Side-chain chemistry of a minibinder against an MbcA/ParS/Xre family antitoxin

The site on this MbcA/ParS/Xre antitoxin family protein posed a mixed chemical problem. Its largely helical surface set nonpolar side chains among basic and acidic ones, so a binder had to cover the former while accommodating the latter. All structures and binding outcomes described here were computed, and none was measured in an experiment.

Target sequence: MRGQAVSAETSDIRIAPALRAVFNILQAWAIPVKDWGRLLGVSQPTVHRWKADPDAAERSHSADLLERLSYILGIYKALQILLPDARAADSWIRRPNAAPLFGGATPLQRILGGHVADLYEVRRWLDGQRGTA

Starting design, a helical minibinder of 70 residues: MSKEEYELLADLIFGIILDFSIRYKKATSPERKKYLKDEFKQDLEFIRKNLPEHVDFANEHIKKFGIDLD

Predicted complex (target, then binder):
Amino acid sequence: MRGQAVSAETSDIRIAPALRAVFNILQAWAIPVKDWGRLLGVSQPTVHRWKADPDAAERSHSADLLERLSYILGIYKALQILLPDARAADSWIRRPNAAPLFGGATPLQRILGGHVADLYEVRRWLDGQRGTA
Amino acid sequence: MSKEEYELLADLIFGIILDFSIRYKKATSPERKKYLKDEFKQDLEFIRKNLPEHVDFANEHIKKFGIDLD
């Protein structure tokens, strides 16, 4: 049994506060809870369990979840920088967007595709917008 | 600031620290690492403005991962 030292750095990361922050972000974006599992790559029962007890995720989270949390936090952070008006920032993901990445659909429609790459592409696009400021 | 707003902001700050730590750990080029450090320095200014008591916490966390922000 030799895996304990290899995983120590990753297993020491506390994710419960970040998970709570992401839940608050998804709520602020007015995304129905029924869609949260698709965004986080987990089942809806898992979403409800973690809403009631975020510490439960500390023992059962995956590298996929960490990536998804990271991308959602990055999207939120970029929006706060780009759109100082809170109503504009919180509604952006639900507004149709003509940029080629979205093609007139909403960014929410893009990320409801459910792949971690969908979140990555939106975060990357927004980070590129910050660079032009 | 209400207690609820304070707690939400504190959770967000912890998330920002986690996000930086994950991305920095995965970065392989010096240019990418510098970009991430510069971005996080801007995040630290946000933290300092809104929850100054968490700046030391953020810096200590980063030090724990062996990251020097300069």

G15P, in the binder's first helix, was predicted to bind far worse than the starting design. Gly15 had only grazed the target's Ala18 and Leu73, and the proline variant could not be placed reliably. Proline adds bulk and removes a backbone hydrogen bond donor, so it may have crowded the interface or distorted the helix.

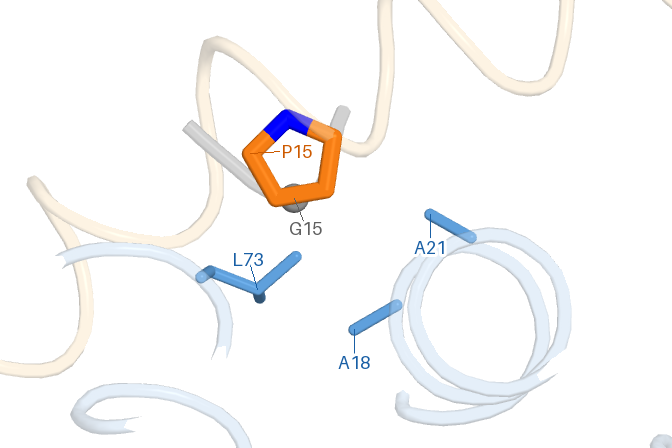
G15P beside target Ala18, Ala21 and Leu73, with the old side chain in gray, the new one in orange and target residues in blue. Dashes in these pictures mark polar contacts in a single prediction; the text follows the consensus of the predictions, so the two can differ.

F14W+K25A left predicted affinity about the same. Trp14 lay against the target's Arg14 and Pro17, as the phenylalanine had. Ala25 gave up the lysine's salt bridge to target Glu9, while binder Leu18 gained contact with target Ala18. Neither the larger ring nor the lost bridge seemed to matter much, although opposing effects could have cancelled.

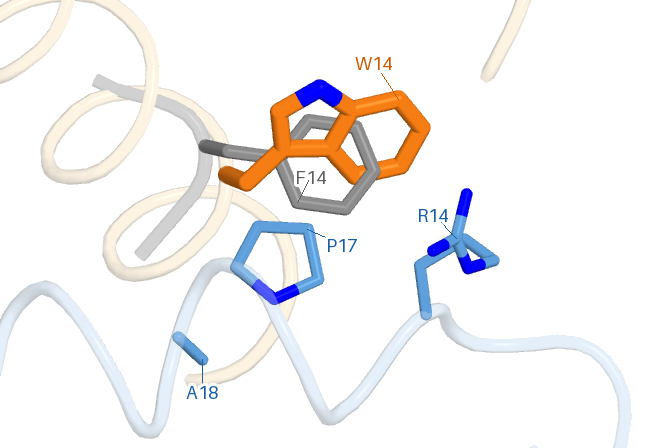
F14W with target Arg14, Pro17 and Ala18.

With K25Y, predicted affinity fell. The salt bridge to target Glu9 gave way to packing against target Val6 and Glu9. Since the alanine design had lost the same bridge without evident cost, the ring itself may have been a poor fit.

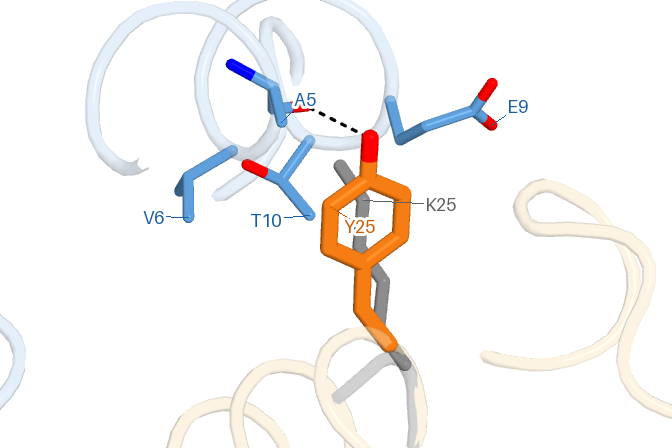
K25Y near target Val6, Glu9 and Thr10.

D19M+R23K, both in the first helix, was predicted to bind worse, and its binding mode was uncertain. Asp19 had hydrogen bonded to target Ser70 and formed salt bridges with Lys77 and Arg123. Binder Arg23 had paired with target Asp127 while lying close to those same basic residues. Lysine kept the positive charge, so losing the carboxylate was the likelier cause, but the replacements were not separated.

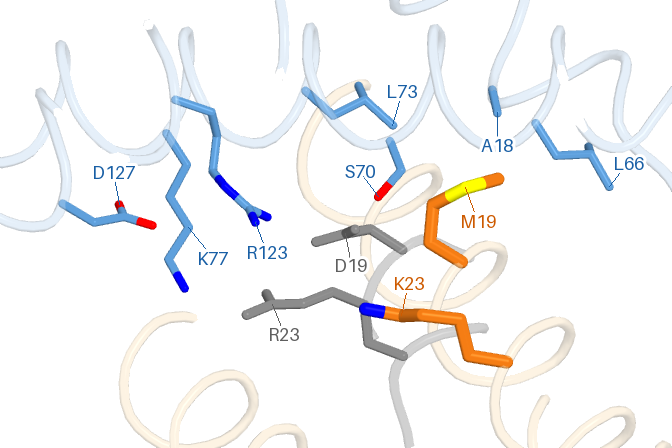
D19M+R23K among target Ser70, Lys77, Arg123 and Asp127.

Predicted affinity decreased sharply with G15Y+D43E, and no dependable complex emerged. Tyrosine put a large ring where glycine had approached target Ala18 and Leu73, while glutamate lengthened a second-helix side chain that had paired with target Lys77. Crowding at position 15 was plausible, though either replacement could have contributed.

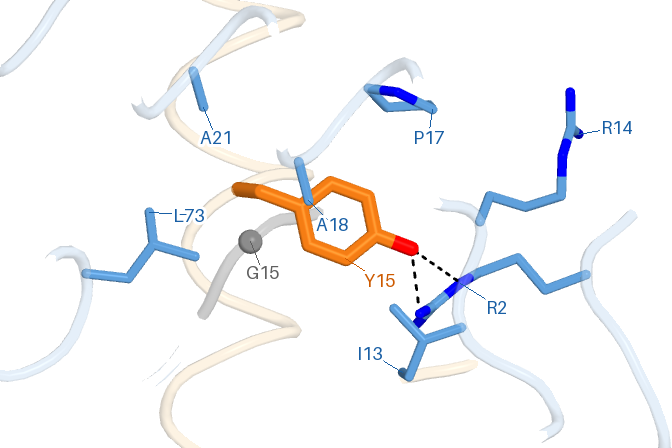
G15Y with target Pro17, Ala18, Ala21 and Leu73.

D11V+D19H was predicted to be severely damaging. Asp11, in the first helix, had rested against target Pro17, Arg20 and Ala21 and formed a salt bridge with Arg20. The design removed this carboxylate along with that of Asp19, and had no well-defined position on the target. This suggested that the site's basic residues needed acidic partners, without showing which loss mattered more.

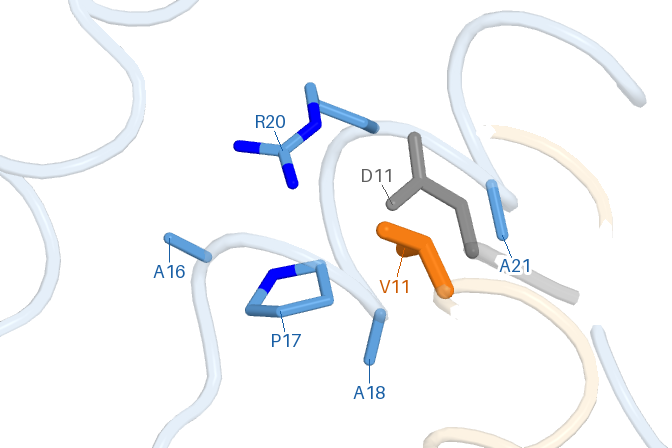
D11V, laid onto the earlier design's pose, near target Pro17, Arg20 and Ala21.

L12P lowered predicted affinity greatly. Leu12 had made a nonpolar contact with target Tyr76, and the variant yielded no trustworthy arrangement. Proline probably both sacrificed that contact and disturbed the first helix.

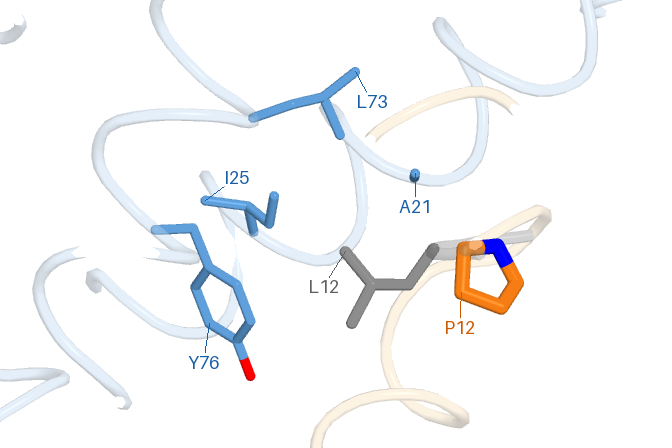
L12P beside target Ala21, Ile25, Leu73 and Tyr76.

K25R was predicted to be tolerated, with no real gain. Arginine only brushed target Val6 and Thr10 and did not keep the bridge to Glu9, which instead touched binder Phe65. That salt bridge again appeared dispensable.

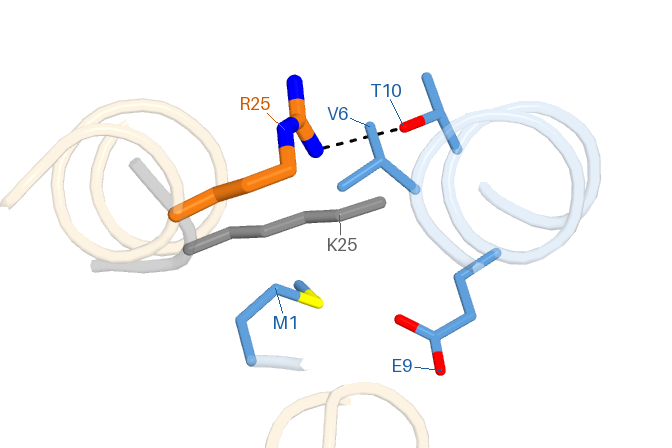
K25R near target Val6, Glu9 and Thr10.

Y35N, in the second helix, made little difference to predicted binding. Neither tyrosine nor asparagine held a lasting contact with the target in this setting, which probably explained the indifference.

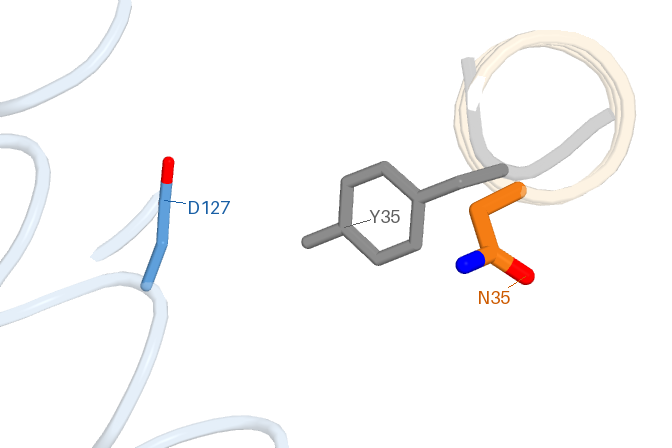
Y35N with target Asp127.

After R32H+H54N, predicted affinity was essentially unchanged. These positions, in the second and third helices respectively, had no persistent target partner before or after replacement.

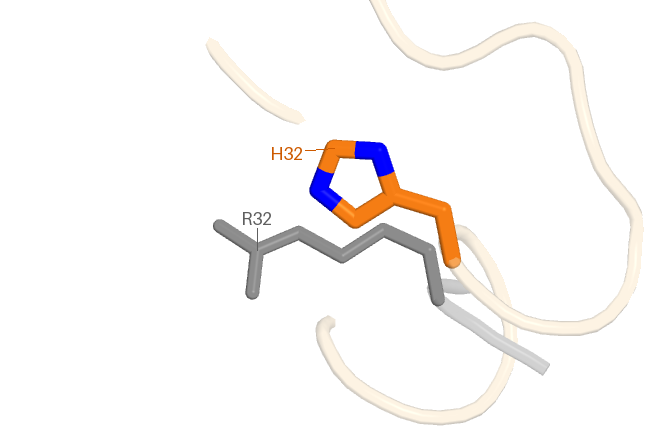
R32H, with no target residue near enough to be drawn.

G15E was predicted to bind far worse, and the binder could not be positioned with confidence. Glutamate suits a helix well, so this single replacement pointed toward the local environment: the spot facing target Ala18 and Leu73 apparently had little room for bulk, and it offered a charge no obvious partner.

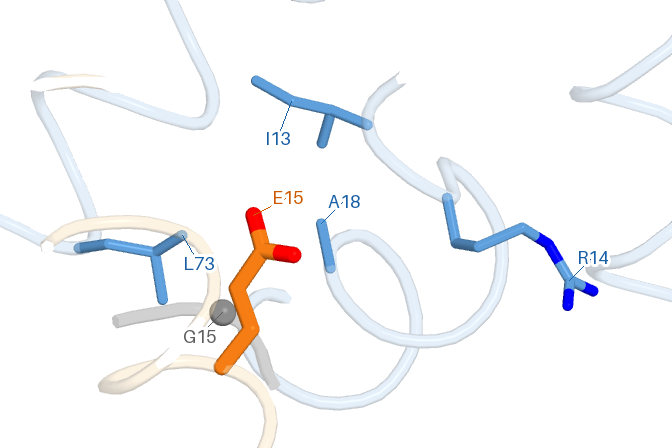
G15E among target Ile13, Arg14, Ala18 and Leu73.

G15W+D43W brought a large fall in predicted affinity and left the bound geometry unresolved. It placed the largest side chain at the glycine position and removed the carboxylate that had paired with target Lys77 from position 43. The result fitted crowding at position 15, but left the separate importance of Asp43 open.

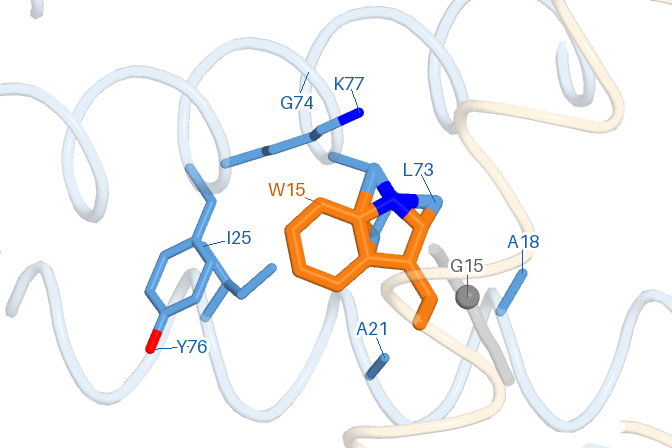
G15W with target Ala18, Ala21, Leu73, Tyr76 and Lys77.

I16E+K25Y was predicted to bind worse than the starting design, which was still the running best. In the first helix, Ile16 had scarcely reached target Lys77, whereas Glu16 lay against it and formed a salt bridge. Tyr25 again met target Val6 and Glu9. Elsewhere, binder Leu12, Tyr35 and Phe65 gained contacts with target Ala21, Thr132 and Glu9, respectively. These gains did not explain the decline. K25Y had been unfavorable alone, so the glutamate was not necessarily at fault.

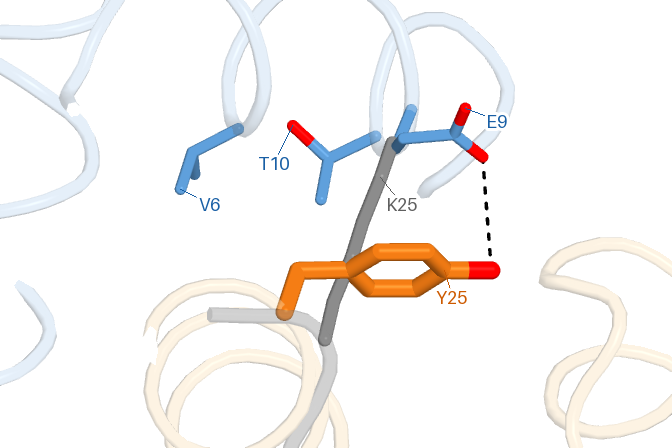
K25Y beside target Val6, Glu9 and Thr10.

R23S was predicted to bind far better and became the running best. Although Arg23 had paired with target Asp127, it had also held a positive charge close to target Lys77 and Arg123. The small, neutral serine instead hydrogen bonded to target Ser70 and Arg123. Relief of repulsion, together with these bonds, probably outweighed the lost salt bridge. Binder Ile22 also gained contact with target Glu67. The improvement came even though binder Asp11 lost touch with target Ala21 and binder Arg32 now lay near target Arg123 and Arg124.

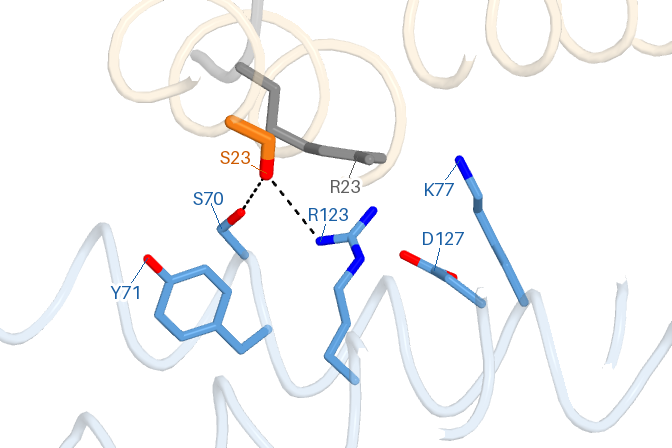
R23S among target Ser70, Lys77, Arg123 and Asp127.

With E39D+H61Y added to R23S, predicted affinity rose, and both replacements were carried forward. In the second helix, Glu39 had formed salt bridges with target Lys77, Arg123 and Arg130, but had also sat near the acidic Asp127. The shorter Asp39 kept the bridges to Lys77 and Arg130 without that like-charge approach. In the third helix, Tyr61 preserved the histidine's contact with target Ile13 and added a hydrogen bond to the backbone of target Arg14. Either change could have supplied the benefit, which survived the loss of contacts from binder Ile16 and Asp19 to target Lys77.

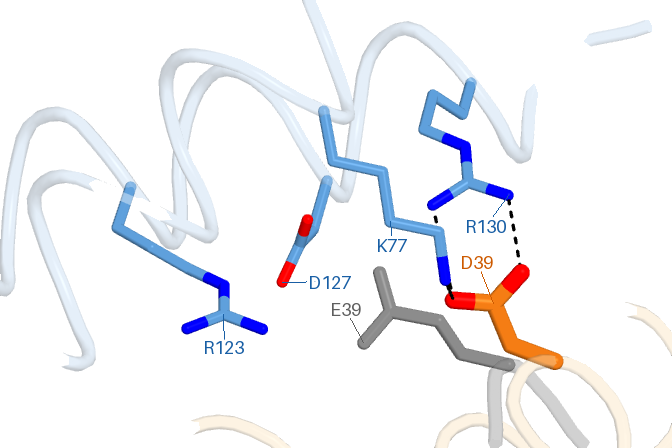
E39D with target Lys77, Arg123, Asp127 and Arg130.

F14Y+Q42K was predicted to bind about as well as this new running best and was not kept. Tyr14 stayed against target Arg14 and Pro17 and hydrogen bonded to the Arg14 backbone, but lacked the phenylalanine's contact with Ala18. In the second helix, Gln42 had had no regular partner, whereas Lys42 brought a positive charge near target Arg130. The new bond and the repulsion may have offset each other, or both may have been minor.

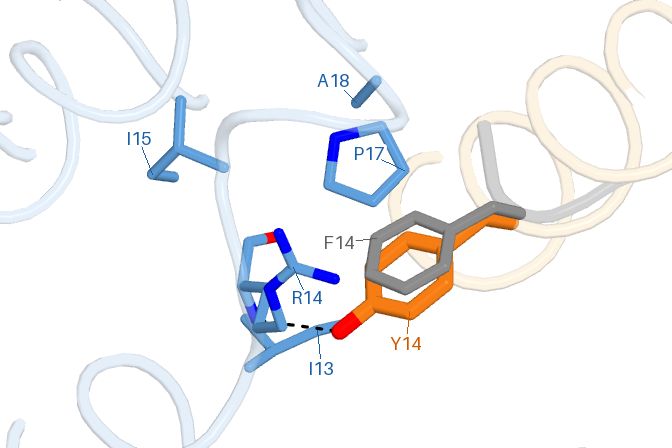
F14Y beside target Arg14, Pro17 and Ala18.

The best design overall carried R23S+E39D+H61Y. It was predicted to bind far better than the start, and its interface was modelled with confidence.

Final sequence: MSKEEYELLADLIFGIILDFSISYKKATSPERKKYLKDDFKQDLEFIRKNLPEHVDFANEYIKKFGIDLD

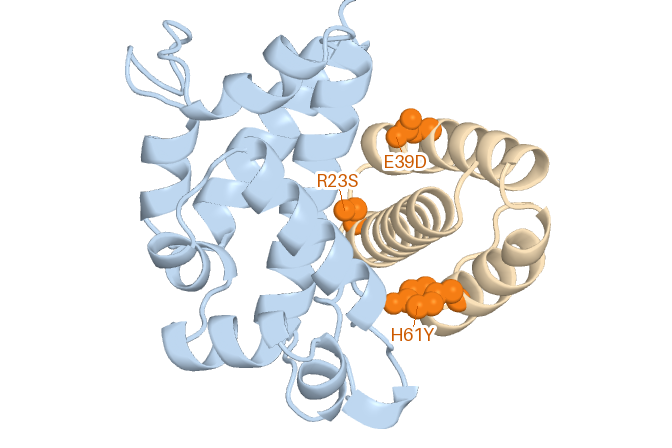
The whole final complex, with the target in pale blue, the binder in pale orange and side chains that differ from the start as orange spheres.

The predictions favored a binder whose first helix lay close along the target and presented nonpolar side chains: Leu12 to target Tyr76, Phe14 to Arg14, Pro17 and Ala18, Leu18 to Ile15 and Ser70, and Ile22 to Leu66 and Ser70. Other aromatic rings appeared acceptable at position 14, whereas every design that replaced Gly15 was predicted to bind far worse. From the third helix, the rings of Tyr61 and Phe65 covered target Ile13, with the tyrosine also bonding to the target backbone.

Around this packing, the favored design matched the target's charges. Binder Asp11 paired with target Arg20, Asp19 with Arg123, Asp39 with Lys77 and Arg130, Asp43 with Lys77, and Lys26 with Glu67, although none of these binder residues was varied alone. The clearest gain came from a small, neutral hydrogen-bonding residue at position 23, facing target Ser70 and Arg123. The predictions argued against a long cationic side chain there, proline in the first helix, added bulk at position 15, tyrosine at position 25 and, less certainly, removal of the carboxylates at positions 11 and 19.